Interviewer: The target is ribulose-phosphate 3-epimerase from Rickettsiales.

Target sequence: MILISPSLLSANFLNLEKEIILLQDSGADMLHLDIMDGHFVPNLTFGSDMVKAIKDKTKLPLDVHLMINQPENWLKHYANSGADIITIHPESTKHLSRTISQIKELGIKAGVALLPTTNTDILEYILDQIDLILVMSVNPGFGGQKFMDNQLPKIAKLANIILNKNIILAVDGGINNETAKLCVANGANMLISGNYIFSGNYQERIDNLKQAKI

Starting nanobody, numbered sequentially: QVQLVETGGGLVQTGGSLRLSCKASGRTDEIVAMGWFRQAPGKERDFVAKIYWGSPFDTYADSVKGRFTISRDNASNMVYLLMNNLKPEDTAVYYCAAGPNGREGLFRPEGYDYWGQGTQVTVSS

Structure prediction before any mutation:
């Protein structure tokens, strides 16, 4: 089963409630929320009050991606706002294992996101703590970027490492109907897509992503 | 309002299996997620598992992960908890819960609006 988590970064924020309802009715499995602080990445987005507002208007789980420095200071804010997954970057904290434990103590699935250059070895001693691995197939900060093909071997390596573990392997960046097939063929089971979904018919685009088996 | 009725509890030996069922009735169109909690004598209610009504997303407490499976049948308004490899520590009253509330990710009973009456599970050594 392939989970589809549309990134609201590409949504029309002036019409966000209608966007959320349309995605939900179009077969989205989750909503992906990109939180950017302007320091970890060269962009700013929104905080926990927006996450709370979104949660109040959807029946879907929220997939929160923290692209912020020192995320350990913000975990309770996003948990109380309705996050179902909190994903952090190893580069954002001096205490990766401790921060992952804090997420799980809040009753939330813990994810670890890998930048395009981040080595998979960082996961070796925390595999039993995490629920999700997110492979960035673009440099984070902006939507509409082209998928980086050199991330496909990383996806395949991670799929093998997590074999027989209950860990979601997600990919974010440049996901369309063609790159989705490549990711799924290499073992991804969750796809985050923004511009591809929002630039066409939402249901057709989500259905195409769910059918990304070769 | 939503009414929840649990069935399937009972006495089982260590290593055994049980399947709990929860039937939801009433305003079930408002359900966002359903969950299972358990309460051992003298203890607080502890989270066991939850599942979204409109998504395959599920979550388990660490103590039951790999042994318990939550599932749903939206057509019959049913939620199930398949409990395998049961241990004496799993002995408790099991409660079904449903939440139309806007707060997800809480492992606490306060995050759920509707509750069943509970069903006893006893695991003997």
């Amino acid at each position: 089963m392939i989970l589809i988590s549309p990134s609201l970064l590409s949504a029309n924020f002036l019409n966000l409630e209608k966007e959320i309802i349309l995605l939900q009715d179009s077969g989205a499995d989750m909503l992906h929320l990109d939180i950017m602080d302007g320091h970890f990445v060269p962009n700013l987005t929104f905080g926990s009050d927006m996450v709370k507002a979104i949660k109040d208007k959807t029946k879907l789980p929220l997939d929160v991606h923290l692209m912020i420095n020192q995320p350990e200071n913000w975990l309770k804010h996003y948990a109380n706002s309705g996050a179902d997954i909190i994903t952090i970057h190893p580069e954002s904290t001096k205490h990766l294992s401790r921060t992952i434990s804090q997420i799980k103590e809040l009753g939330i699935k813990a994810g670890v996101a890998l930048l395009p250059t981040t080595n998979t070895d960082i996961l070796e001693y925390i595999l039993d703590q995490i629920d999700l691995i997110l492979v960035m197939s673009v440099n984070p900060g902006f939507g509409g970027q082209k998928f980086m093909d050199n991330q496909l071997p990383k996806i395949a390596k991670l799929a093998n490492i997590i074999l027989n573990k209950n860990i979601i392997l997600a990919v974010d960046g440049g996901i369309n109907n063609e790159t989705a097939k490549l990711c799924v063929a290499n073992g991804a089971n969750m796809l985050i897509s923004g511009n591809y979904i929002f630039s066409g018919n939402y249901q057709e685009r989500i259905d195409n992503l769910k059918q990304a088996k070769i | 309002q939503v009414q929840l009725v649990e069935t399937g509890g009972g006495l089982v030996q260590t290593g055994g299996s049980l399947r709990l069922s929860c039937k939801a009735s009433g305003r079930t169109d408002e359900i966002v997620a359903m969950g299972w909690f358990r309460q051992a004598p003298g203890k607080e209610r502890d989270f066991v598992a939850k599942i979204y009504w409109g998504s395959p997303f599920d979550t388990y407490a660490d103590s039951v992960k790999g042994r318990f499976t939550i599932s749903r049948d939206n057509a019959s308004n049913m939620v199930y908890l398949l409990m395998n490899n049961l241990k004496p520590e799993d002995t408790a009253v099991y409660y079904c819960a449903a939440g139309p509330n806007g707060r997800e990710g809480l492992f606490r009973p306060e995050g759920y609006d509707y509750w069943g009456q509970g069903t006893q599970v006893t695991v003997s050594s």

All structures and binding effects here are computed, not measured, and may be mistaken.

What does Ile31Asn/Asp58Gln/Arg103Leu/Phe107Tyr do to the binder?

Designer: Predicted binding is much weaker, so the starting design remains the reference. There, binder Asp58 in CDR2 makes a backbone hydrogen bond to target Lys109, and Phe107 in CDR3 rests against target Leu106 and Gly107. Binder Ile31 and Arg103 only graze the surface. The variant cannot be placed reliably, so its contacts are unknown. Tyrosine's hydroxyl might be awkward to bury, but any of the four mutations could be responsible.

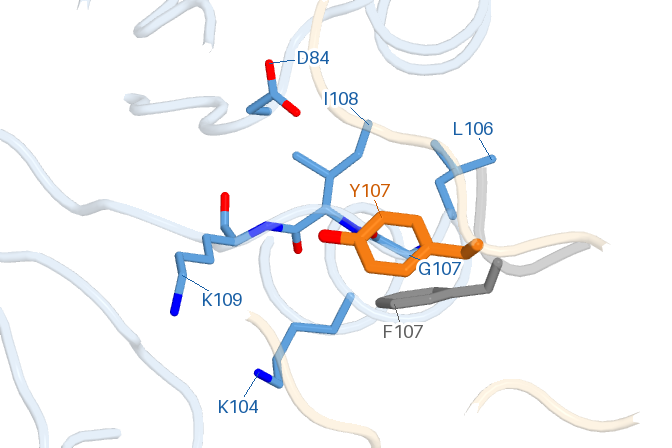
Phe107Tyr, overlaid on the reference pose near target Leu106 and Gly107, with the old side chain gray, the new one orange and target residues blue. In every panel, a dashed line is a polar contact in that particular model; the description keeps to bonds found in a majority of the models.

Interviewer: What about Gly54Val/Gly102Asn?

Designer: This variant is more likely to bind, by the model, and becomes the reference. In CDR2, Gly54 only brushes target Leu60, whereas valine lies against target Lys59, whose long hydrocarbon stem can suit a nonpolar partner. In CDR3, position 102 stays in light contact with target Lys55 and trades Asp56 for Gly82. The added packing may help, as may replacing two flexible glycines, but neither mutation is tested alone.

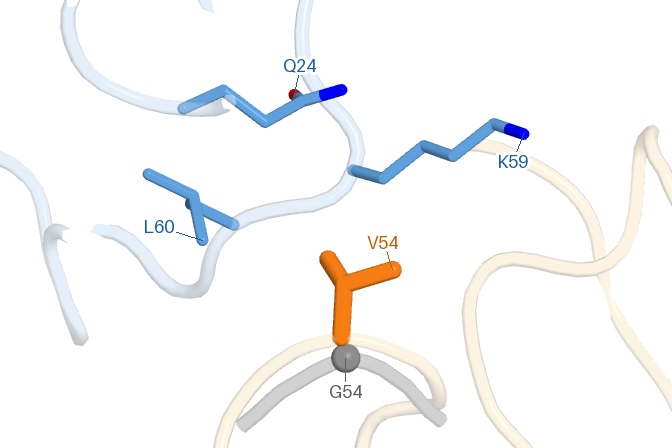
Gly54Val beside target Lys59 and Leu60.

Interviewer: How does Ile31Val/Pro56Leu fare?

Designer: It is far less likely to bind, by the model, and has no dependable pose. In the reference, binder Pro56 nestles against target Met1, Leu3 and Asp29, while Ile31 in CDR1 hardly reaches target Lys59. Leucine is also nonpolar, so I suspect that proline's compact shape and backbone constraint matter, though Ile31Val may contribute.

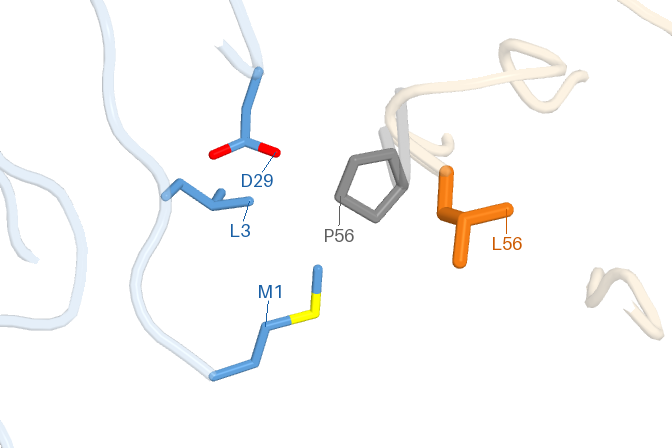
Pro56Leu with target Met1, Leu3 and Asp29.

Interviewer: And Asp29Ser/Arg103Ser?

Designer: Predicted binding is about the same, and the reference stays. Binder position 29, in CDR1, keeps its backbone hydrogen bond to target Lys59, a bond that needs no acidic side chain. Binder Arg103 skims target Lys52, Ala79 and Asn80, and serine still skims Lys52 and Asn80. Neither original charge appears essential.

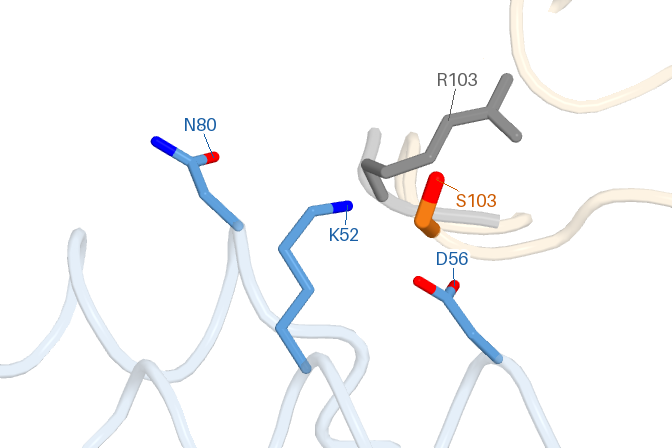
Arg103Ser near target Lys52, Asp56 and Asn80.

Interviewer: What happens with Val32Ile/Gly99Ala/Phe107Leu?

Designer: The variant has much weaker predicted binding and is set aside. Binder position 32 slips from packing against target Lys59 to a glancing touch, and the unchanged binder Tyr52 loses its hydrogen bond to target Lys55. In CDR3, Leu107 meets target Gly107 as phenylalanine does, and position 99 has no lasting contact either way. An added methyl there could distort the loop and disturb its neighbours, but that is an inference.

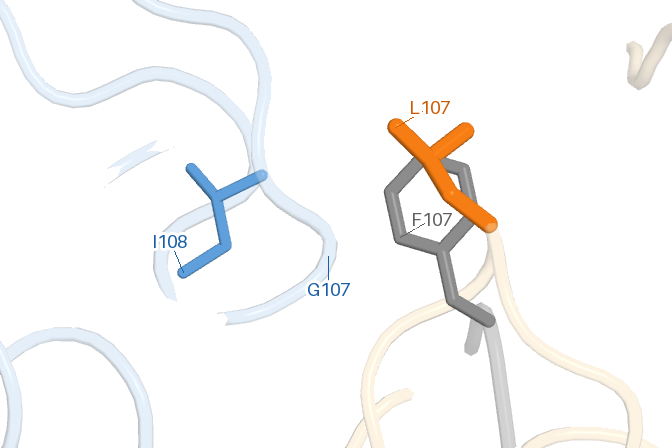
Phe107Leu beside target Gly107 and Ile108.

Interviewer: What comes of Tyr52Pro/Ser55Tyr/Asn102Asp/Phe107Ser?

Designer: By the model, binding is far less likely, with no trustworthy placement. In the reference, binder Tyr52 hydrogen-bonds to target Lys55 and Asp84 while lying across Lys59, Leu60 and Pro61. Proline has neither its hydroxyl nor its reach. Binder Ser55 bonds to the backbone of target Asp29, where tyrosine may be too large. The CDR3 mutations add a charge and remove an aromatic contact, so several causes are plausible.

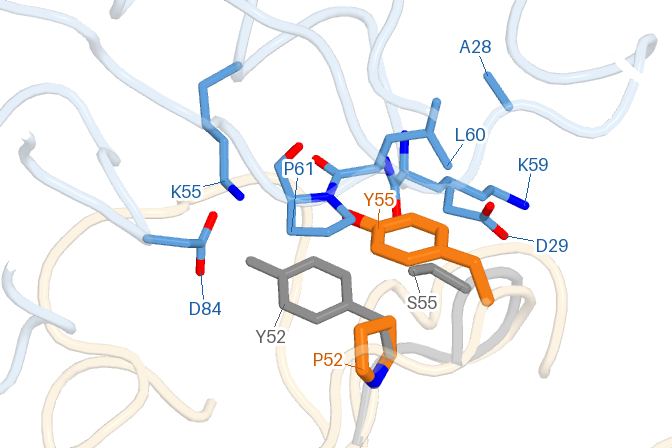
Ser55Tyr and Tyr52Pro, overlaid on the reference pose near target Asp29, Lys55, Pro61 and Asp84.

Interviewer: How about Val32Ile/Glu104Pro?

Designer: Predicted binding is essentially unchanged, so neither mutation is kept. Binder Ile32 sits against target Lys59 just as valine does, which suggests that it does not by itself explain the earlier loss. In CDR3, Glu104 has no persistent partner, while proline reaches Asn80 on a target helix. That extra contact brings no evident net benefit.

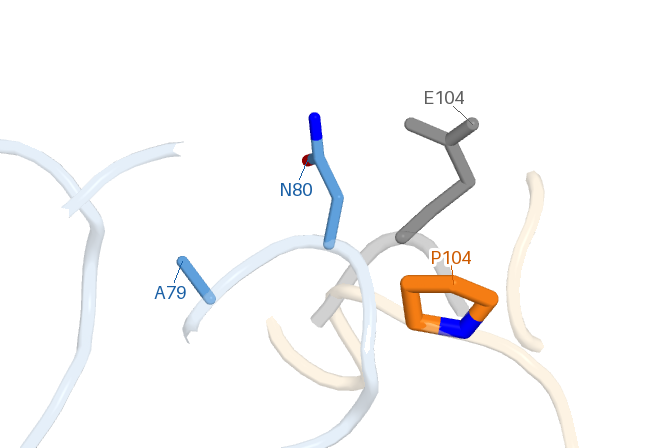
Glu104Pro next to target Ala79 and Asn80.

Interviewer: What does Ile31Gly/Tyr52Ala/Asp58Tyr/Arg103His give?

Designer: Much weaker predicted binding, and no reliable pose. Alanine strips away the ring and hydroxyl through which binder Tyr52 engages the target, a likely cost. Binder Asp58, with its backbone bond to target Lys109, also becomes bulkier, and the lightly contacting positions 31 and 103 change too, so the blame cannot be assigned.

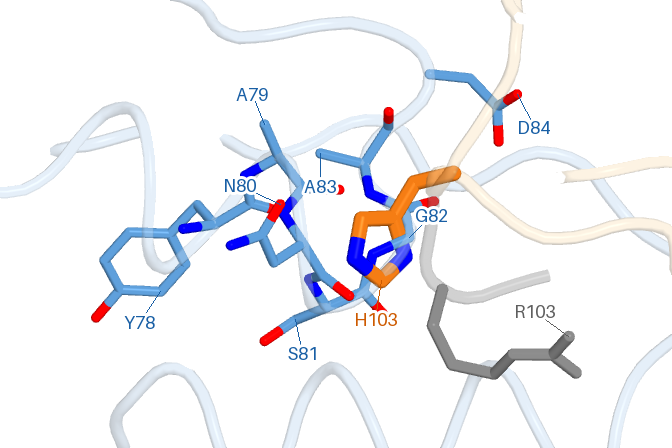
Arg103His, overlaid on the reference pose near target Ala79, Asn80 and Gly82.

Interviewer: And Asn102Asp/Phe107Glu?

Designer: This pair is much less likely to bind, by the model, and its position on the target is uncertain. In the reference, binder Asn102 lightly touches target Lys55 and Gly82, and binder Phe107 covers target Gly107. Glycine leaves backbone exposed for a nonpolar group to lie on. Carboxylates are costly to remove from water, and these might also be repelled by target Asp84.

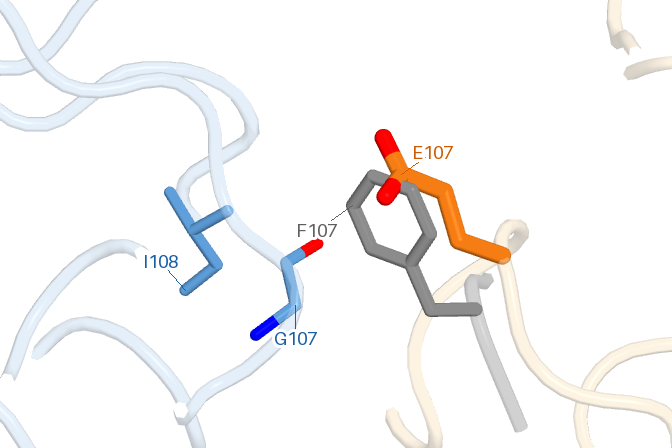
Phe107Glu with target Gly107 and Ile108.

Interviewer: Where does Ser55Arg/Pro56Leu/Arg103Tyr land?

Designer: Its predicted binding is far weaker, with no convincing pose. Binder Ser55 and Pro56 both fit against target Asp29, with serine also meeting target Pro61. Larger side chains could crowd that patch and break serine's hydrogen bond. Binder Arg103 is peripheral, and Pro56Leu again accompanies a large loss, so I suspect the CDR2 mutations.

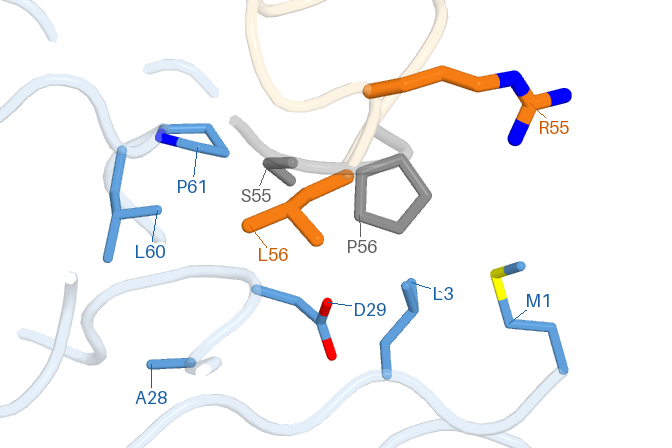
Pro56Leu and Ser55Arg, overlaid on the reference pose near target Met1, Leu3, Asp29 and Pro61.

Interviewer: What about Val32Ile/Asp58Thr/Asn101Lys/Arg103Tyr?

Designer: Predicted binding is weaker, and the reference holds. Binder Asn101 leans on target Lys55, but lysine in its place loses contact, perhaps through repulsion between like charges. Binder Tyr103 now lies against Lys55 instead. Binder Ile32 keeps the packing on target Lys59, and Thr58 keeps the backbone bond to target Lys109, so the visible differences are in CDR3.

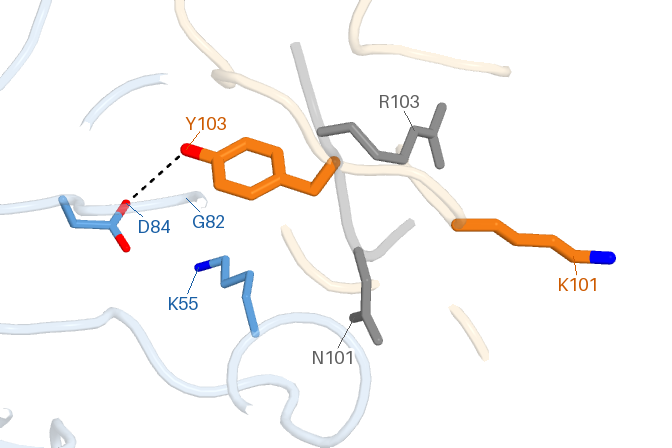
Arg103Tyr and Asn101Lys near target Lys55, Gly82 and Asp84, with the reference overlaid on the variant's pose.

Interviewer: How does Asn101His/Arg103Ser compare?

Designer: It is about as likely to bind, by the model, and is not adopted. Histidine, usually uncharged, preserves the contact with target Lys55, which fits the repulsion idea. Binder Ser103 replaces arginine's faint contacts with a hydrogen bond to target Lys52. Such bonds at an interface's edge compete with water, which may be why no gain shows.

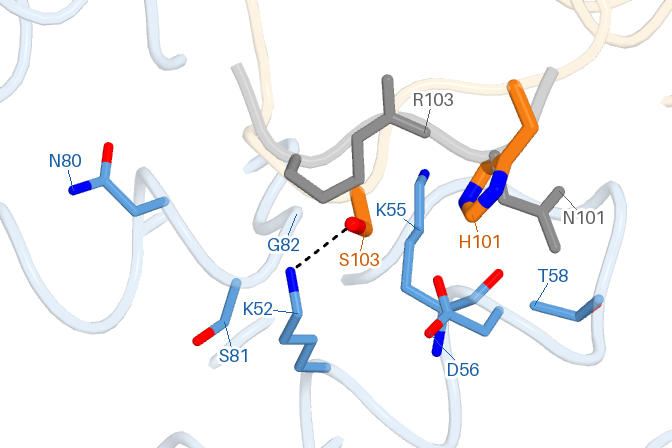
Arg103Ser and Asn101His near target Lys52, Lys55 and Asn80.

Interviewer: What follows from Tyr52Gly/Pro56Thr/Asp58Glu/Phe107Leu?

Designer: Predicted binding is much weaker, and no pose can be trusted. Glycine removes binder Tyr52's side chain, threonine replaces the proline ring facing target Met1 and Leu3, and the partners of target Lys109 and Gly107 change as well. All three variants replacing Tyr52 fare badly, although each carries other mutations.

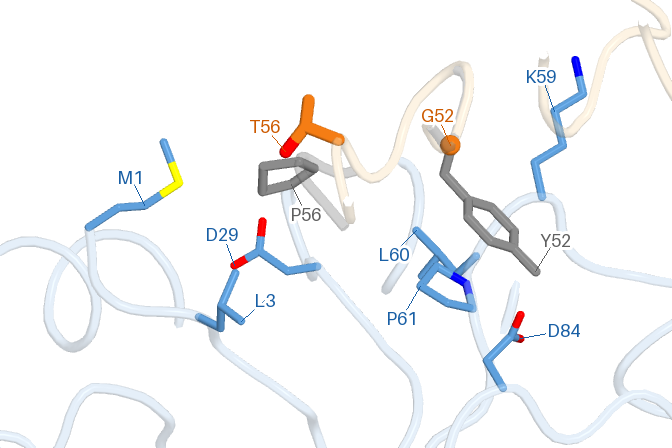
Tyr52Gly and Pro56Thr, overlaid on the reference pose near target Met1, Leu3, Pro61 and Asp84.

Interviewer: And Asp29Ser/Val32Ile/Pro100Val?

Designer: Predicted binding is stronger, making this the reference. Both CDR1 positions keep their contacts with target Lys59, and binder position 100 has no stable contact before or after. The gains lie elsewhere: binder Asn102 now hydrogen-bonds to the backbone of target Thr58 and Leu60, and binder Glu104 settles against target Asn80. Both CDR1 mutations appear in earlier neutral variants, so removing proline may let CDR3 fit more closely, but Pro100Val is not isolated.

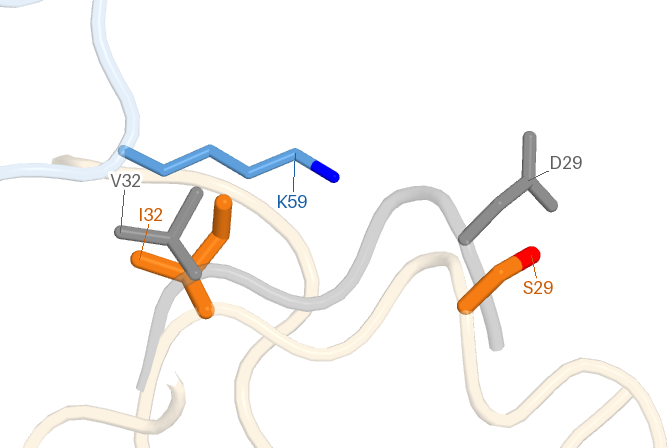
Val32Ile and Asp29Ser around target Lys59.

Interviewer: What does Glu30Asp/Gly105Ala/Phe107Leu/Gly111Asn do?

Designer: The variant is more likely to bind, by the model, and all four mutations are kept. Binder Gly105 has no regular partner, whereas alanine lightly touches target Ala79, Gly82, Ala83, Asp84 and Ile108, perhaps filling a shallow hollow. Binder Glu104 gains a backbone hydrogen bond to target Lys55. Binder Leu107 keeps target Gly107 but gives up Leu106, and framework Lys65 stops packing against target Asn166. Binder positions 30 and 111 still lack steady contacts. Alanine is a plausible contributor, but the credit belongs to the set.

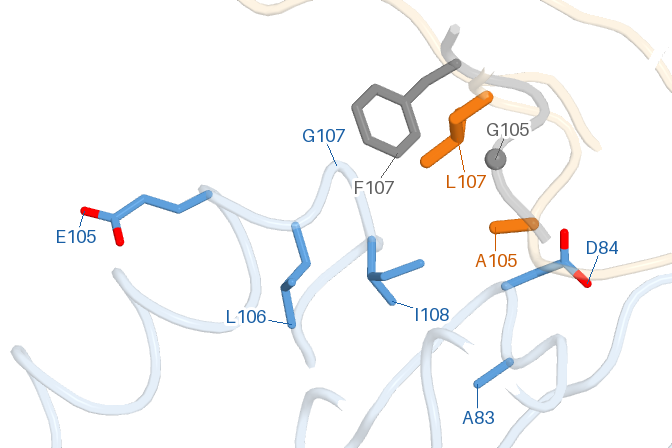
Phe107Leu and Gly105Ala near target Ala83, Asp84, Gly107 and Ile108.

Interviewer: Which design is best overall?

Designer: This last reference, whose predicted binding is much stronger than the start's, with a confidently modelled interface. It carries Asp29Ser/Glu30Asp/Val32Ile/Gly54Val/Pro100Val/Gly102Asn/Gly105Ala/Phe107Leu/Gly111Asn.

Final sequence: QVQLVETGGGLVQTGGSLRLSCKASGRTSDIIAMGWFRQAPGKERDFVAKIYWVSPFDTYADSVKGRFTISRDNASNMVYLLMNNLKPEDTAVYYCAAGVNNREALLRPENYDYWGQGTQVTVSS

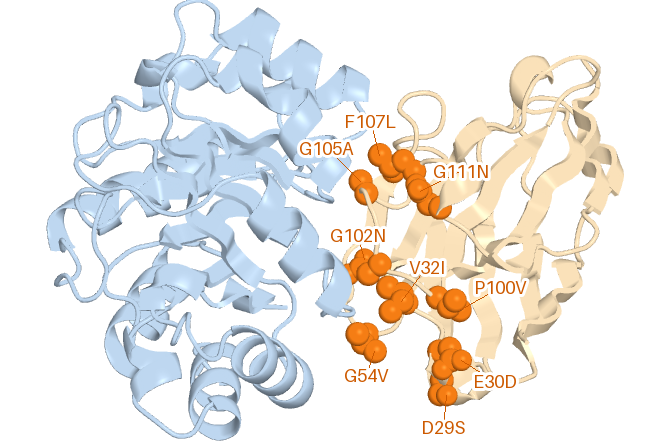
The final complex, with the target pale blue, the binder pale orange and side chains that differ from the start as orange spheres.

Interviewer: What does this target want from a binder?

Designer: The predictions favor preserving the CDR2 core. That means Tyr52 bridging target Lys55 and Asp84, Lys50 forming a salt bridge with that same Asp84, and small Ser55 and rigid Pro56 against target Asp29. Binder Phe57, never varied, lays its ring on target Met30, Pro61 and Ile85, beside the backbone bond from binder position 58 to target Lys109.

Around that core, they favor branched nonpolar residues at binder positions 32 and 54, against target Lys59. In CDR3, the favored combination has valine at 100, a neutral amide at 102 to bond with target backbone, a small alanine at 105, and phenylalanine or leucine at 107 over target Gly107. Binder positions 29 and 103 tolerate serine.

They argue against replacing binder Tyr52, enlarging 55 or 56, placing lysine at 101, or making 102 and 107 acidic, though each warning rests on mutations made in combination.